Reshaping an antibody against a bacterial glutaredoxin

The starting design is an antibody Fv whose heavy and light chain loops sit across a mostly helical face of a glutaredoxin from Pseudomonadota. Every structure and outcome here is a prediction, with no binding measurements behind it.

The target: MAIVTMYYSDSCPFCKNAEKLLLSKGVEVDKIDTQQEPERFADIIAQIGSDSVPQIFIDGKHIGGFDDLSELDMDDELEPMLGLS

The starting design: VH: DVQLQESGPSLVKPSQTLSLTCSVTGDTTKAYFVSWIRKFPGNRLEYMGYVTYSGSTYYNPSLKSRISITRDTSKNQYYLDLNSVTTEDTATYYCANWLLEYWGQGTLVTVSA VL: DIVLTQSPATLSVTPGNSVSLSCRASQSIETLLHWYQQKSHESPRLLIKFTSQSVSGIPSRFSGSGSGTDFTLSINSVETEDFGMYFCQQSYDDPYTFGGGTKLEIK

Predicted starting complex, target first:
Amino acid sequence: MAIVTMYYSDSCPFCKNAEKLLLSKGVEVDKIDTQQEPERFADIIAQIGSDSVPQIFIDGKHIGGFDDLSELDMDDELEPMLGLS
Amino acid sequence: DVQLQESGPSLVKPSQTLSLTCSVTGDTTKAYFVSWIRKFPGNRLEYMGYVTYSGSTYYNPSLKSRISITRDTSKNQYYLDLNSVTTEDTATYYCANWLLEYWGQGTLVTVSA
Amino acid sequence: DIVLTQSPATLSVTPGNSVSLSCRASQSIETLLHWYQQKSHESPRLLIKFTSQSVSGIPSRFSGSGSGTDFTLSINSVETEDFGMYFCQQSYDDPYTFGGGTKLEIK
């Protein structure tokens, strides 16, 4: 099982949909609240060049936001990346 | 592929509890997140709630005091309990994964005295 | 709750022609809108997710577009197996809600 990290905010429908998509694969999601950890998120913004949420990492690799996650799933690439058959 | 199948009584009396089972076979990894949806006479669909693999639940507020969704991981079964039913609960009940890609065949439950 | 209004209620079409089905949301739901088909005596079938994303096993003649409040399901060159009910559904806010449906029937 891969380690999945998601930077999110509470009023974020895309964040809720991303979390549900990941949970539907049977993985746990380590959620980091950008409002409660703003310095940690600022480091991520500097690294990736975007302040949008969600921002998803799988085993430390930056996947992107919701659109990136959902495209991986559409292409049948998400499950292998999560370490699922 | 994955198969979901609803089972339970087809007739329930008012004030009783409606209890249904969703059995998952085949590729059970496609059903870690199971939702219940119902379709009323007249083609109205209502999302009832879900349960995740870890056991976390969400219930539609319109049903919150009456609904319970549970699971048994060892059996790959998911359960819907709806308490205190009335004739307005007559509907076809479906289980499905999130995002509703795989659906069971549905089971019609009639609530009648 | 977010209300999804589908129009028309019934759409009659000759096979081979193209059609568009409308779904309008009571507030912006961004792109979090999904389309389902349900034929008589069958379970719903997911056609399009997140407004425009294809679903494995769905013919390419089905496509979706829109954002915000106005969404369209397009069926290019309708086939006889396409007749049935079509529903939109939003995942923007809980509870998820469905539209009232459009019946696609042979002209």
């Amino acid at each position: 099982m891969a380690i999945v990290t998601m930077y999110y905010s509470d009023s974020c429908p895309f964040c809720k949909n991303a979390e549900k998509l990941l949970l539907s694969k049977g993985v746990e999601v380590d959620k980091i609240d950008t409002q409660q950890e703003p310095e940690r998120f600022a480091d991520i913004i500097a690294q990736i060049g975007s302040d949008s949420v969600p921002q998803i990492f799988i085993d430390g690799k930056h996947i992107g936001g919701f659109d990136d996650l959902s495209e991986l799933d559409m292409d049948d690439e998400l499950e292998p990346m999560l370490g699922l058959s | 592929d994955v198969q979901l199948q609803e089972s339970g009584p087809s007739l329930v009396k008012p004030s009783q509890t409606l209890s249904l089972t969703c059995s998952v076979t085949g590729d059970t990894t496609k059903a870690y997140f199971v939702s219940w949806i119902r379709k009323f006479p007249g083609n109205r669909l209502e999302y009832m709630g879900y349960v995740t693999y870890s056991g976390s639940t969400y219930y539609n507020p319109s049903l919150k005091s009456r609904i319970s969704i549970t699971r048994d991981t060892s059996k790959n079964q998911y359960y819907l309990d709806l308490n205190s039913v009335t004739t307005e609960d007559t509907a076809t009940y479906y289980c499905a994964n999130w995002l509703l890609e795989y659906w069971g065949q549905g089971t019609l439950v009639t609530v009648s005295a | 709750d977010i209300v999804l209004t589908q129009s028309p209620a019934t759409l009659s079409v000759t096979p081979g022609n193209s059609v568009s089905l409308s779904c309008r949301a009571s507030q912006s739901i961004e792109t979090l809108l999904h389309w389902y088909q349900q034929k008589s005596h069958e379970s719903p079938r997911l056609l399009i997710k997140f407004t425009s994303q294809s679903v494995s096993g769905i013919p390419s003649r089905f496509s979706g577009s829109g954002s915000g409040t106005d969404f369209t399901l397009s069926i290019n060159s309708v086939e006889t197996e396409d007749f049935g009910m079509y529903f939109c559904q939003q995942s923007y806010d809980d509870p998820y809600t469905f539209g009232g449906g459009t019946k696609l029937e042979i002209k």

Antibody residues carry H: or L: for the heavy or light chain and are numbered sequentially along each. Residues without a prefix belong to the target.

H:Trp98 lies against Asn17, Lys20 and Leu21, while H:Tyr32 rests on Lys25 and Gly26. L:Leu32 covers Pro13, Phe14 and Asn17, and L:Ser91 hydrogen bonds to Asn17. Salt bridges join H:Lys30 to Glu79 and L:Asp94 to Lys20. Each candidate is built from, and compared with, the best design so far, called the incumbent.

The first candidate combines H:Y53L and L:S54G and is predicted to strengthen binding. In CDR-H2, the tyrosine has no steady contact, whereas leucine just reaches Gly26. Position L:54 grazes Met74 as either residue. A compact side chain may suit the exposed backbone at Gly26, though neither change is isolated. This becomes the incumbent.

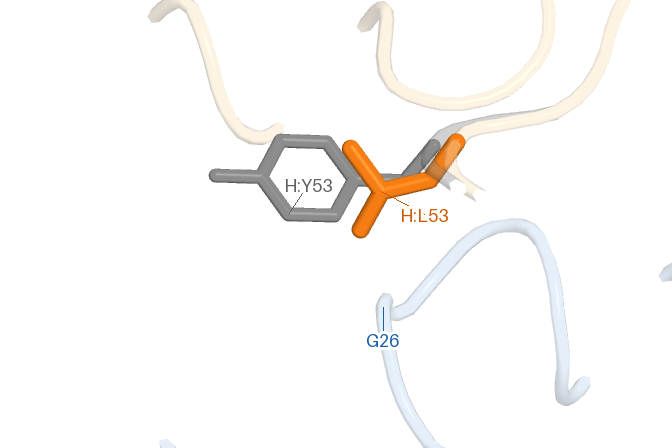
H:Y53L beside Gly26, with the old side chain gray, the new one orange and the target blue. These views use one predicted model apiece and draw its polar contacts as dashes; the text goes by what most predictions agree on, which may be fewer bonds.

With L:F50Y and L:Q53F in CDR-L2, predicted binding is about the same. Either ring at L:50 meets Phe66, and phenylalanine at L:53 keeps the Met74 contact but cannot make glutamine's hydrogen bond to Ser70. Nearby, L:Lys49 gains Met74, while H:Trp98 loses Asn17 and hydrogen bonds to Ser24. The gains and losses may cancel, and the incumbent stays.

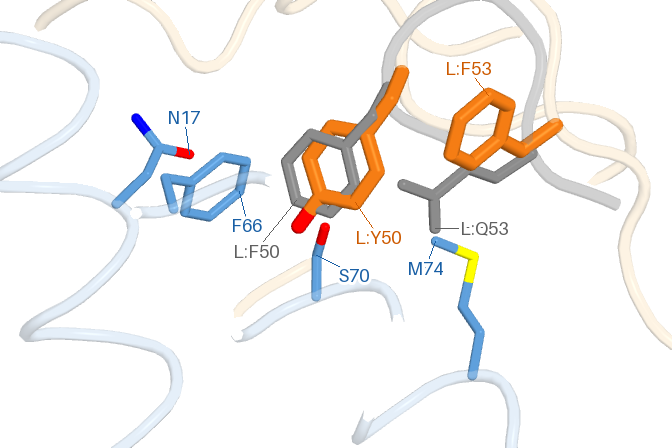
L:F50Y and L:Q53F with Asn17, Phe66, Ser70 and Met74.

Pairing L:F50N with L:S91T is predicted to weaken binding sharply. No reliable pose emerges, so the explanation rests on the old contacts. Asparagine removes the ring that lies against Phe66, and threonine's extra methyl could crowd the spot in CDR-L3 where serine bonds to Asn17.

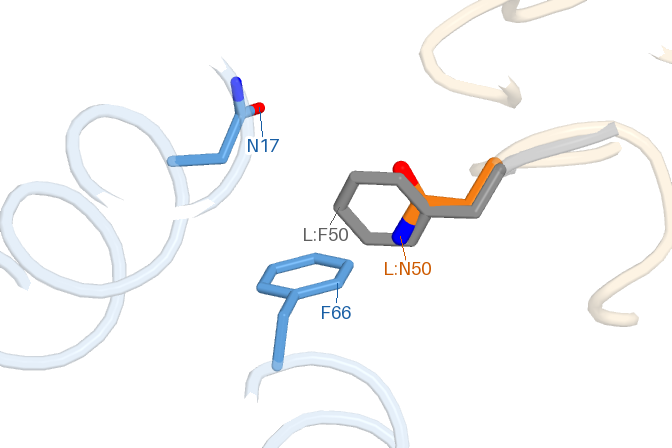
L:F50N overlaid on the incumbent's pose, with Asn17 and Phe66.

L:L32K and L:Y92I also bring a large predicted loss of binding. The antibody sits differently: lysine forms salt bridges with Asp10 and Asp33, and isoleucine touches Asp10. The original residues both cover Pro13, and the leucine in CDR-L1 also covers Phe14. A charge probably suits that nonpolar patch poorly, and the new salt bridges do not appear to compensate.

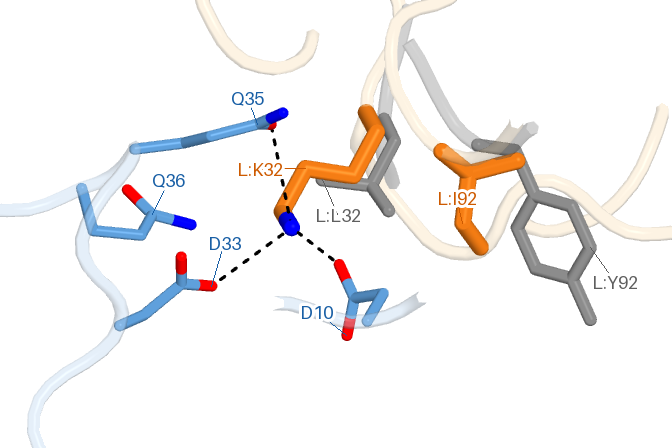
L:L32K and L:Y92I near Asp10, Asp33, Gln35 and Gln36, with the incumbent overlaid on the candidate's pose.

Next come H:L53Y, a reversion, and H:W98F, which are predicted to weaken binding greatly. The complex cannot be placed with confidence. In the incumbent, the CDR-H3 tryptophan spans Asn17, Lys20, Leu21 and Ser24, a stretch that a single ring may be too small to cover. Since the starting design accommodates H:Tyr53, suspicion falls mainly on H:W98F.

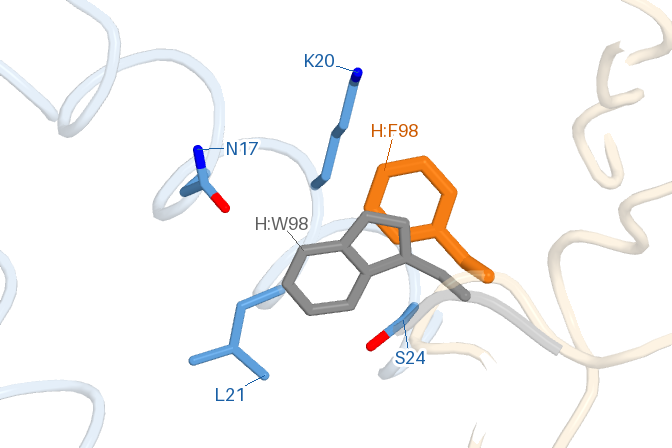
H:W98F overlaid on the incumbent's pose, with Asn17, Lys20, Leu21 and Ser24.

The candidate carrying H:Y32S and L:Y92R is expected to bind far more weakly. The pose shifts, and neither new residue holds a steady contact. The tyrosines had rested on opposite sides of the site, H:Tyr32 on Lys25 and Gly26 and L:Tyr92 on Pro13, so two supports probably go at once.

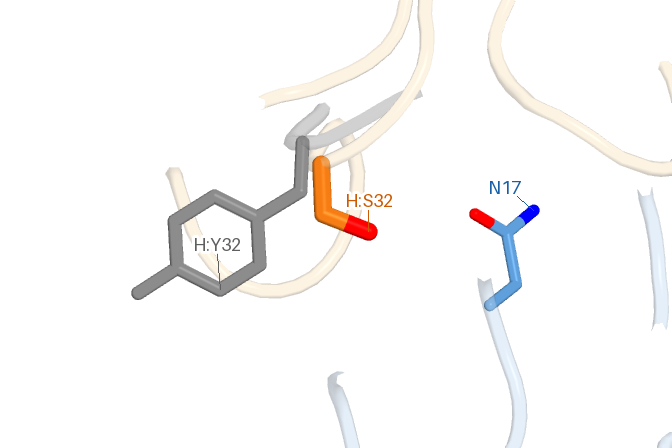
H:Y32S with Asn17, the incumbent overlaid on the candidate's pose.

Two CDR-H2 changes, H:T52V and H:S56G, are predicted to strengthen binding. Valine brushes Leu23, where threonine had no lasting contact, and replacing a hydroxyl with a methyl plausibly suits that hydrophobic neighbor. Position H:56 stays clear of the target, though glycine could help the loop turn. L:Gln53 loses its Met74 contact, but the pair is carried forward.

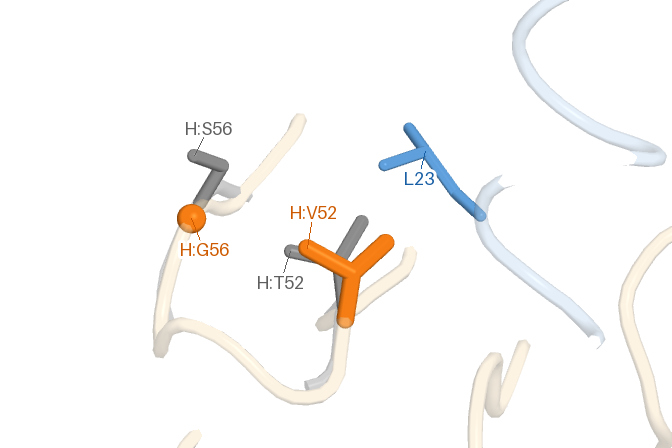
H:T52V and H:S56G with Leu23.

Combining H:Y32S with L:F50I is predicted to weaken binding considerably. Isoleucine still meets Phe66, but serine only skims Leu23, Ser24 and Gly26, where tyrosine lay firmly across Ser24 to Gly26. H:Leu53 loses Gly26, H:Trp98 loses Ser24, and a salt bridge that the incumbent makes between L:Asp93 and Lys16 disappears. H:Glu101 also comes near the like-charged Asp73. The smaller side chains seem to unsettle the wider interface.

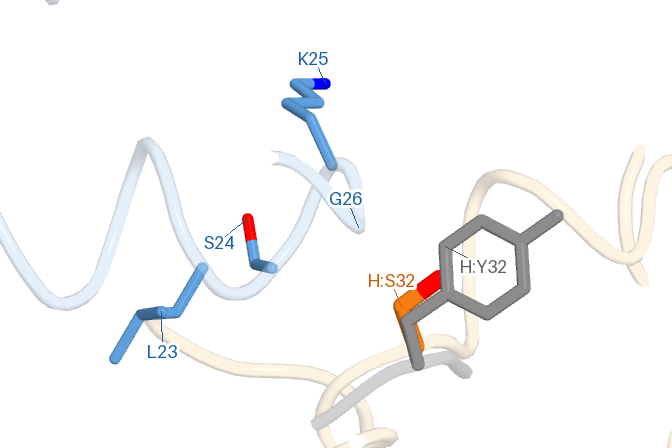
H:Y32S with Leu23, Ser24, Lys25 and Gly26.

H:Y32F together with L:Y96Q gives much weaker predicted binding. No dependable pose is found. Phenylalanine keeps the CDR-H1 ring but drops its hydroxyl, while glutamine replaces a CDR-L3 tyrosine that by now only grazes Lys20. The old contacts do not reveal which change does the damage.

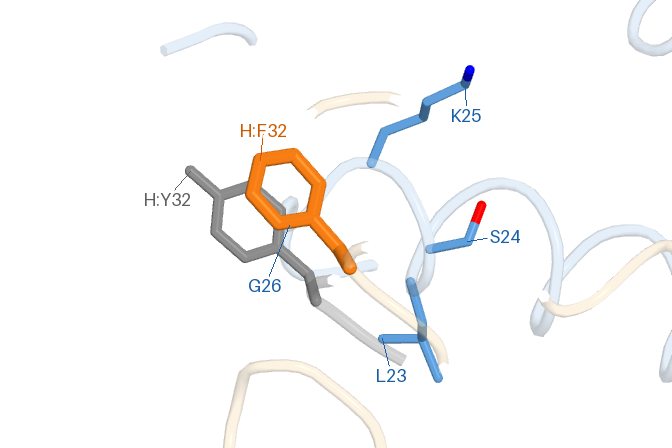
H:Y32F with Leu23, Ser24, Lys25 and Gly26.

Changing H:T28V and L:Y96S is predicted to strengthen binding. Position H:28 makes no steady contact before or after, and serine gives up the tyrosine's faint touch on Lys20. L:Gln53 regains Met74, but the contacts otherwise do little to explain the gain. Both changes enter the incumbent, which suggests that L:96 needs no ring.

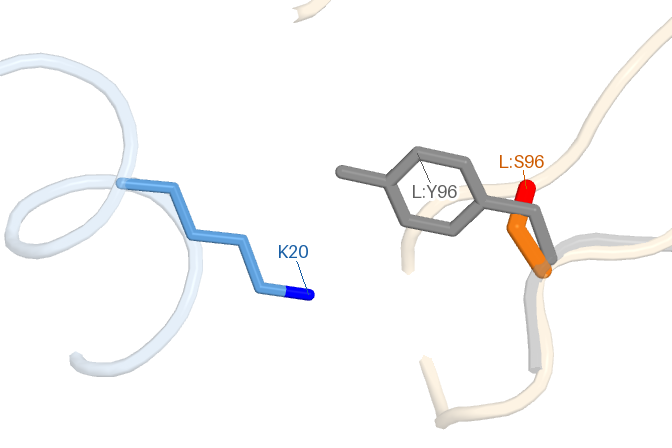
L:Y96S with Lys20.

For L:Q53L and L:S91Y, the prediction is a steep drop in binding. The pose becomes uncertain. Leucine would seem compatible with Met74, and phenylalanine was tolerated at L:53 earlier. The likelier problem is a bulky tyrosine where serine makes both backbone and side-chain hydrogen bonds to Asn17.

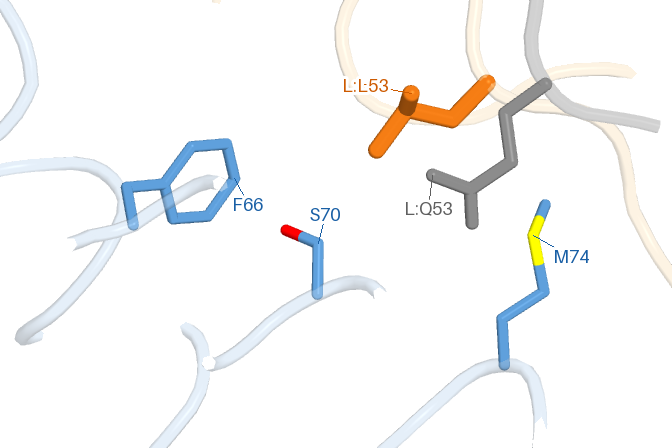
L:Q53L with Phe66, Ser70 and Met74.

H:T29V with H:W98Q is likewise predicted to weaken binding severely. There is no trustworthy pose to inspect. The threonine only brushes Ser24, whereas the tryptophan covers Asn17, Lys20 and Leu21, so losing its broad surface to a flexible, polar glutamine is the more plausible cause.

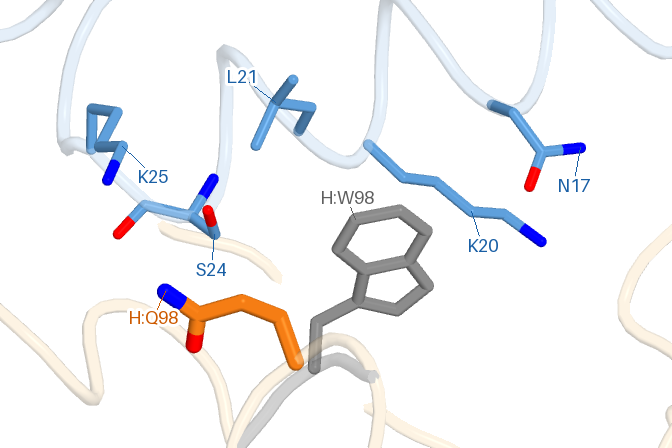
H:W98Q overlaid on the incumbent's pose, with Asn17, Lys20, Leu21, Ser24 and Lys25.

A candidate with H:W98Y and L:S91T is expected to bind much less well. Tyrosine lands on Leu23 and Ser24 instead of the tryptophan's usual partners, and threonine makes a backbone hydrogen bond to Lys20 in place of serine's bonds to Asn17. Both contacts move along the helix, suggesting that these similar residues do not hold the original alignment.

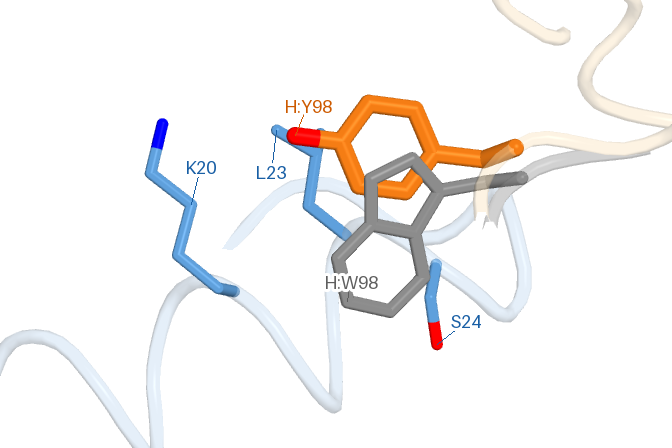
H:W98Y with Lys20, Leu23 and Ser24, the incumbent overlaid on the candidate's pose.

L:L32M and L:D94E are predicted to weaken binding by a wide margin. Yet methionine still covers Pro13, Phe14 and Asn17, and glutamate still pairs with Lys20. The one loss is between H:Trp98 and Asn17, which also occurred earlier without a penalty. Longer, more flexible side chains may fit less snugly, but the contacts do not account for so large a drop.

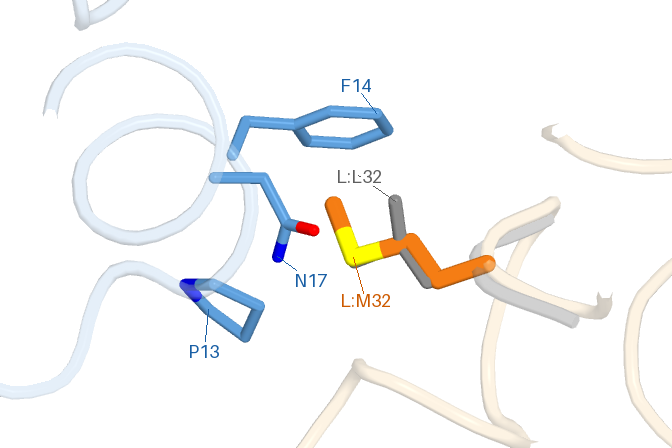
L:L32M with Pro13, Phe14 and Asn17.

H:L100F and the reversion L:G54S leave predicted binding essentially unchanged. Neither residue at H:100 engages the target, and serine adds only a glancing contact with Met74. Both positions appear peripheral, and the incumbent is kept.

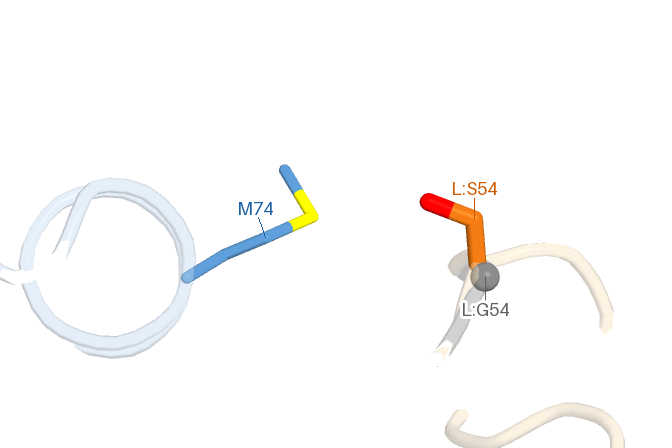
L:G54S with Met74.

The pair H:V52S and H:W98F is predicted to weaken binding heavily. Again no pose is convincing. Serine removes the nonpolar side chain now resting on Leu23, and phenylalanine shrinks the surface offered to Asn17, Lys20 and Leu21. Every candidate that replaces the tryptophan fares badly, although each also carries a second change.

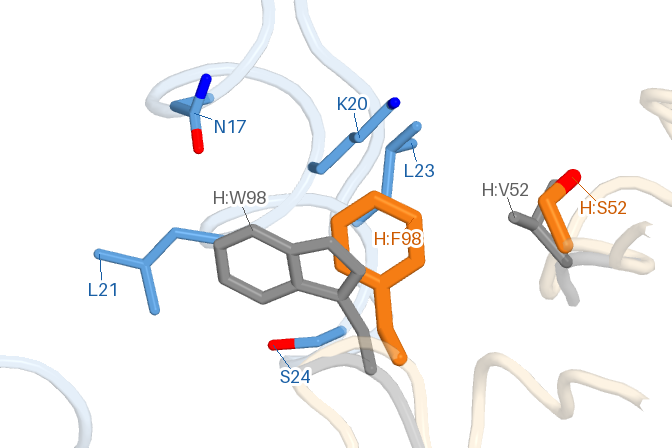
H:W98F and H:V52S overlaid on the incumbent's pose, with Asn17, Lys20, Leu21, Leu23 and Ser24.

The best design overall carries H:T28V, H:T52V, H:Y53L, H:S56G, L:S54G and L:Y96S. It has a confidently modelled interface and is predicted to bind far more strongly than the start.

Its sequence: VH: DVQLQESGPSLVKPSQTLSLTCSVTGDVTKAYFVSWIRKFPGNRLEYMGYVVLSGGTYYNPSLKSRISITRDTSKNQYYLDLNSVTTEDTATYYCANWLLEYWGQGTLVTVSA VL: DIVLTQSPATLSVTPGNSVSLSCRASQSIETLLHWYQQKSHESPRLLIKFTSQGVSGIPSRFSGSGSGTDFTLSINSVETEDFGMYFCQQSYDDPSTFGGGTKLEIK

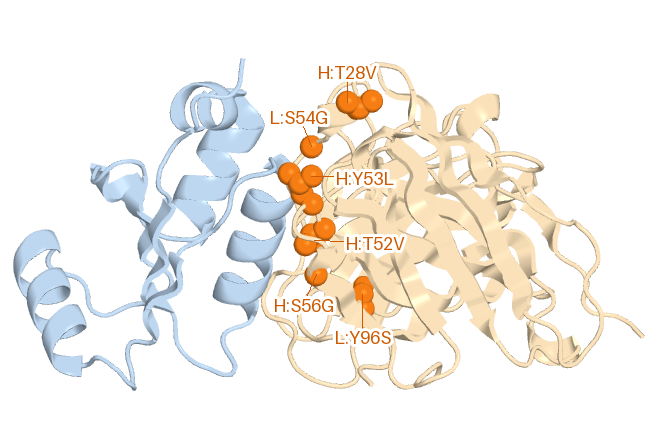
The final complex, with the target pale blue, the antibody pale orange and the changed side chains as orange spheres.

The predictions favor a binder that keeps a firm hold on the helix running from Pro13 to Lys25. That means tryptophan at H:98 over Asn17, Lys20 and Leu21, a small serine at L:91 bonding to Asn17, and tyrosine at H:32 against Lys25 and Gly26. The nonpolar Pro13 and Phe14 patch suits leucine at L:32, helped by tyrosine at L:92, while Phe66 suits an aromatic ring at L:50. H:Phe33 and H:Tyr50 flank Lys20, and complementary charges surround the site: L:Asp93 for Lys16, L:Asp94 for Lys20 and H:Lys30 for Glu79.

The predicted gains come at the edges, with compact hydrophobic residues at H:52 and H:53 facing Leu23 and Gly26, and a small residue accepted at L:96. Because all changes come in pairs, these individual preferences remain inferences. The predictions argue against replacing H:Trp98 or H:Tyr32, enlarging L:Ser91, putting positive charge over Pro13 and Phe14, or assuming that a chemically similar swap in the center is harmless.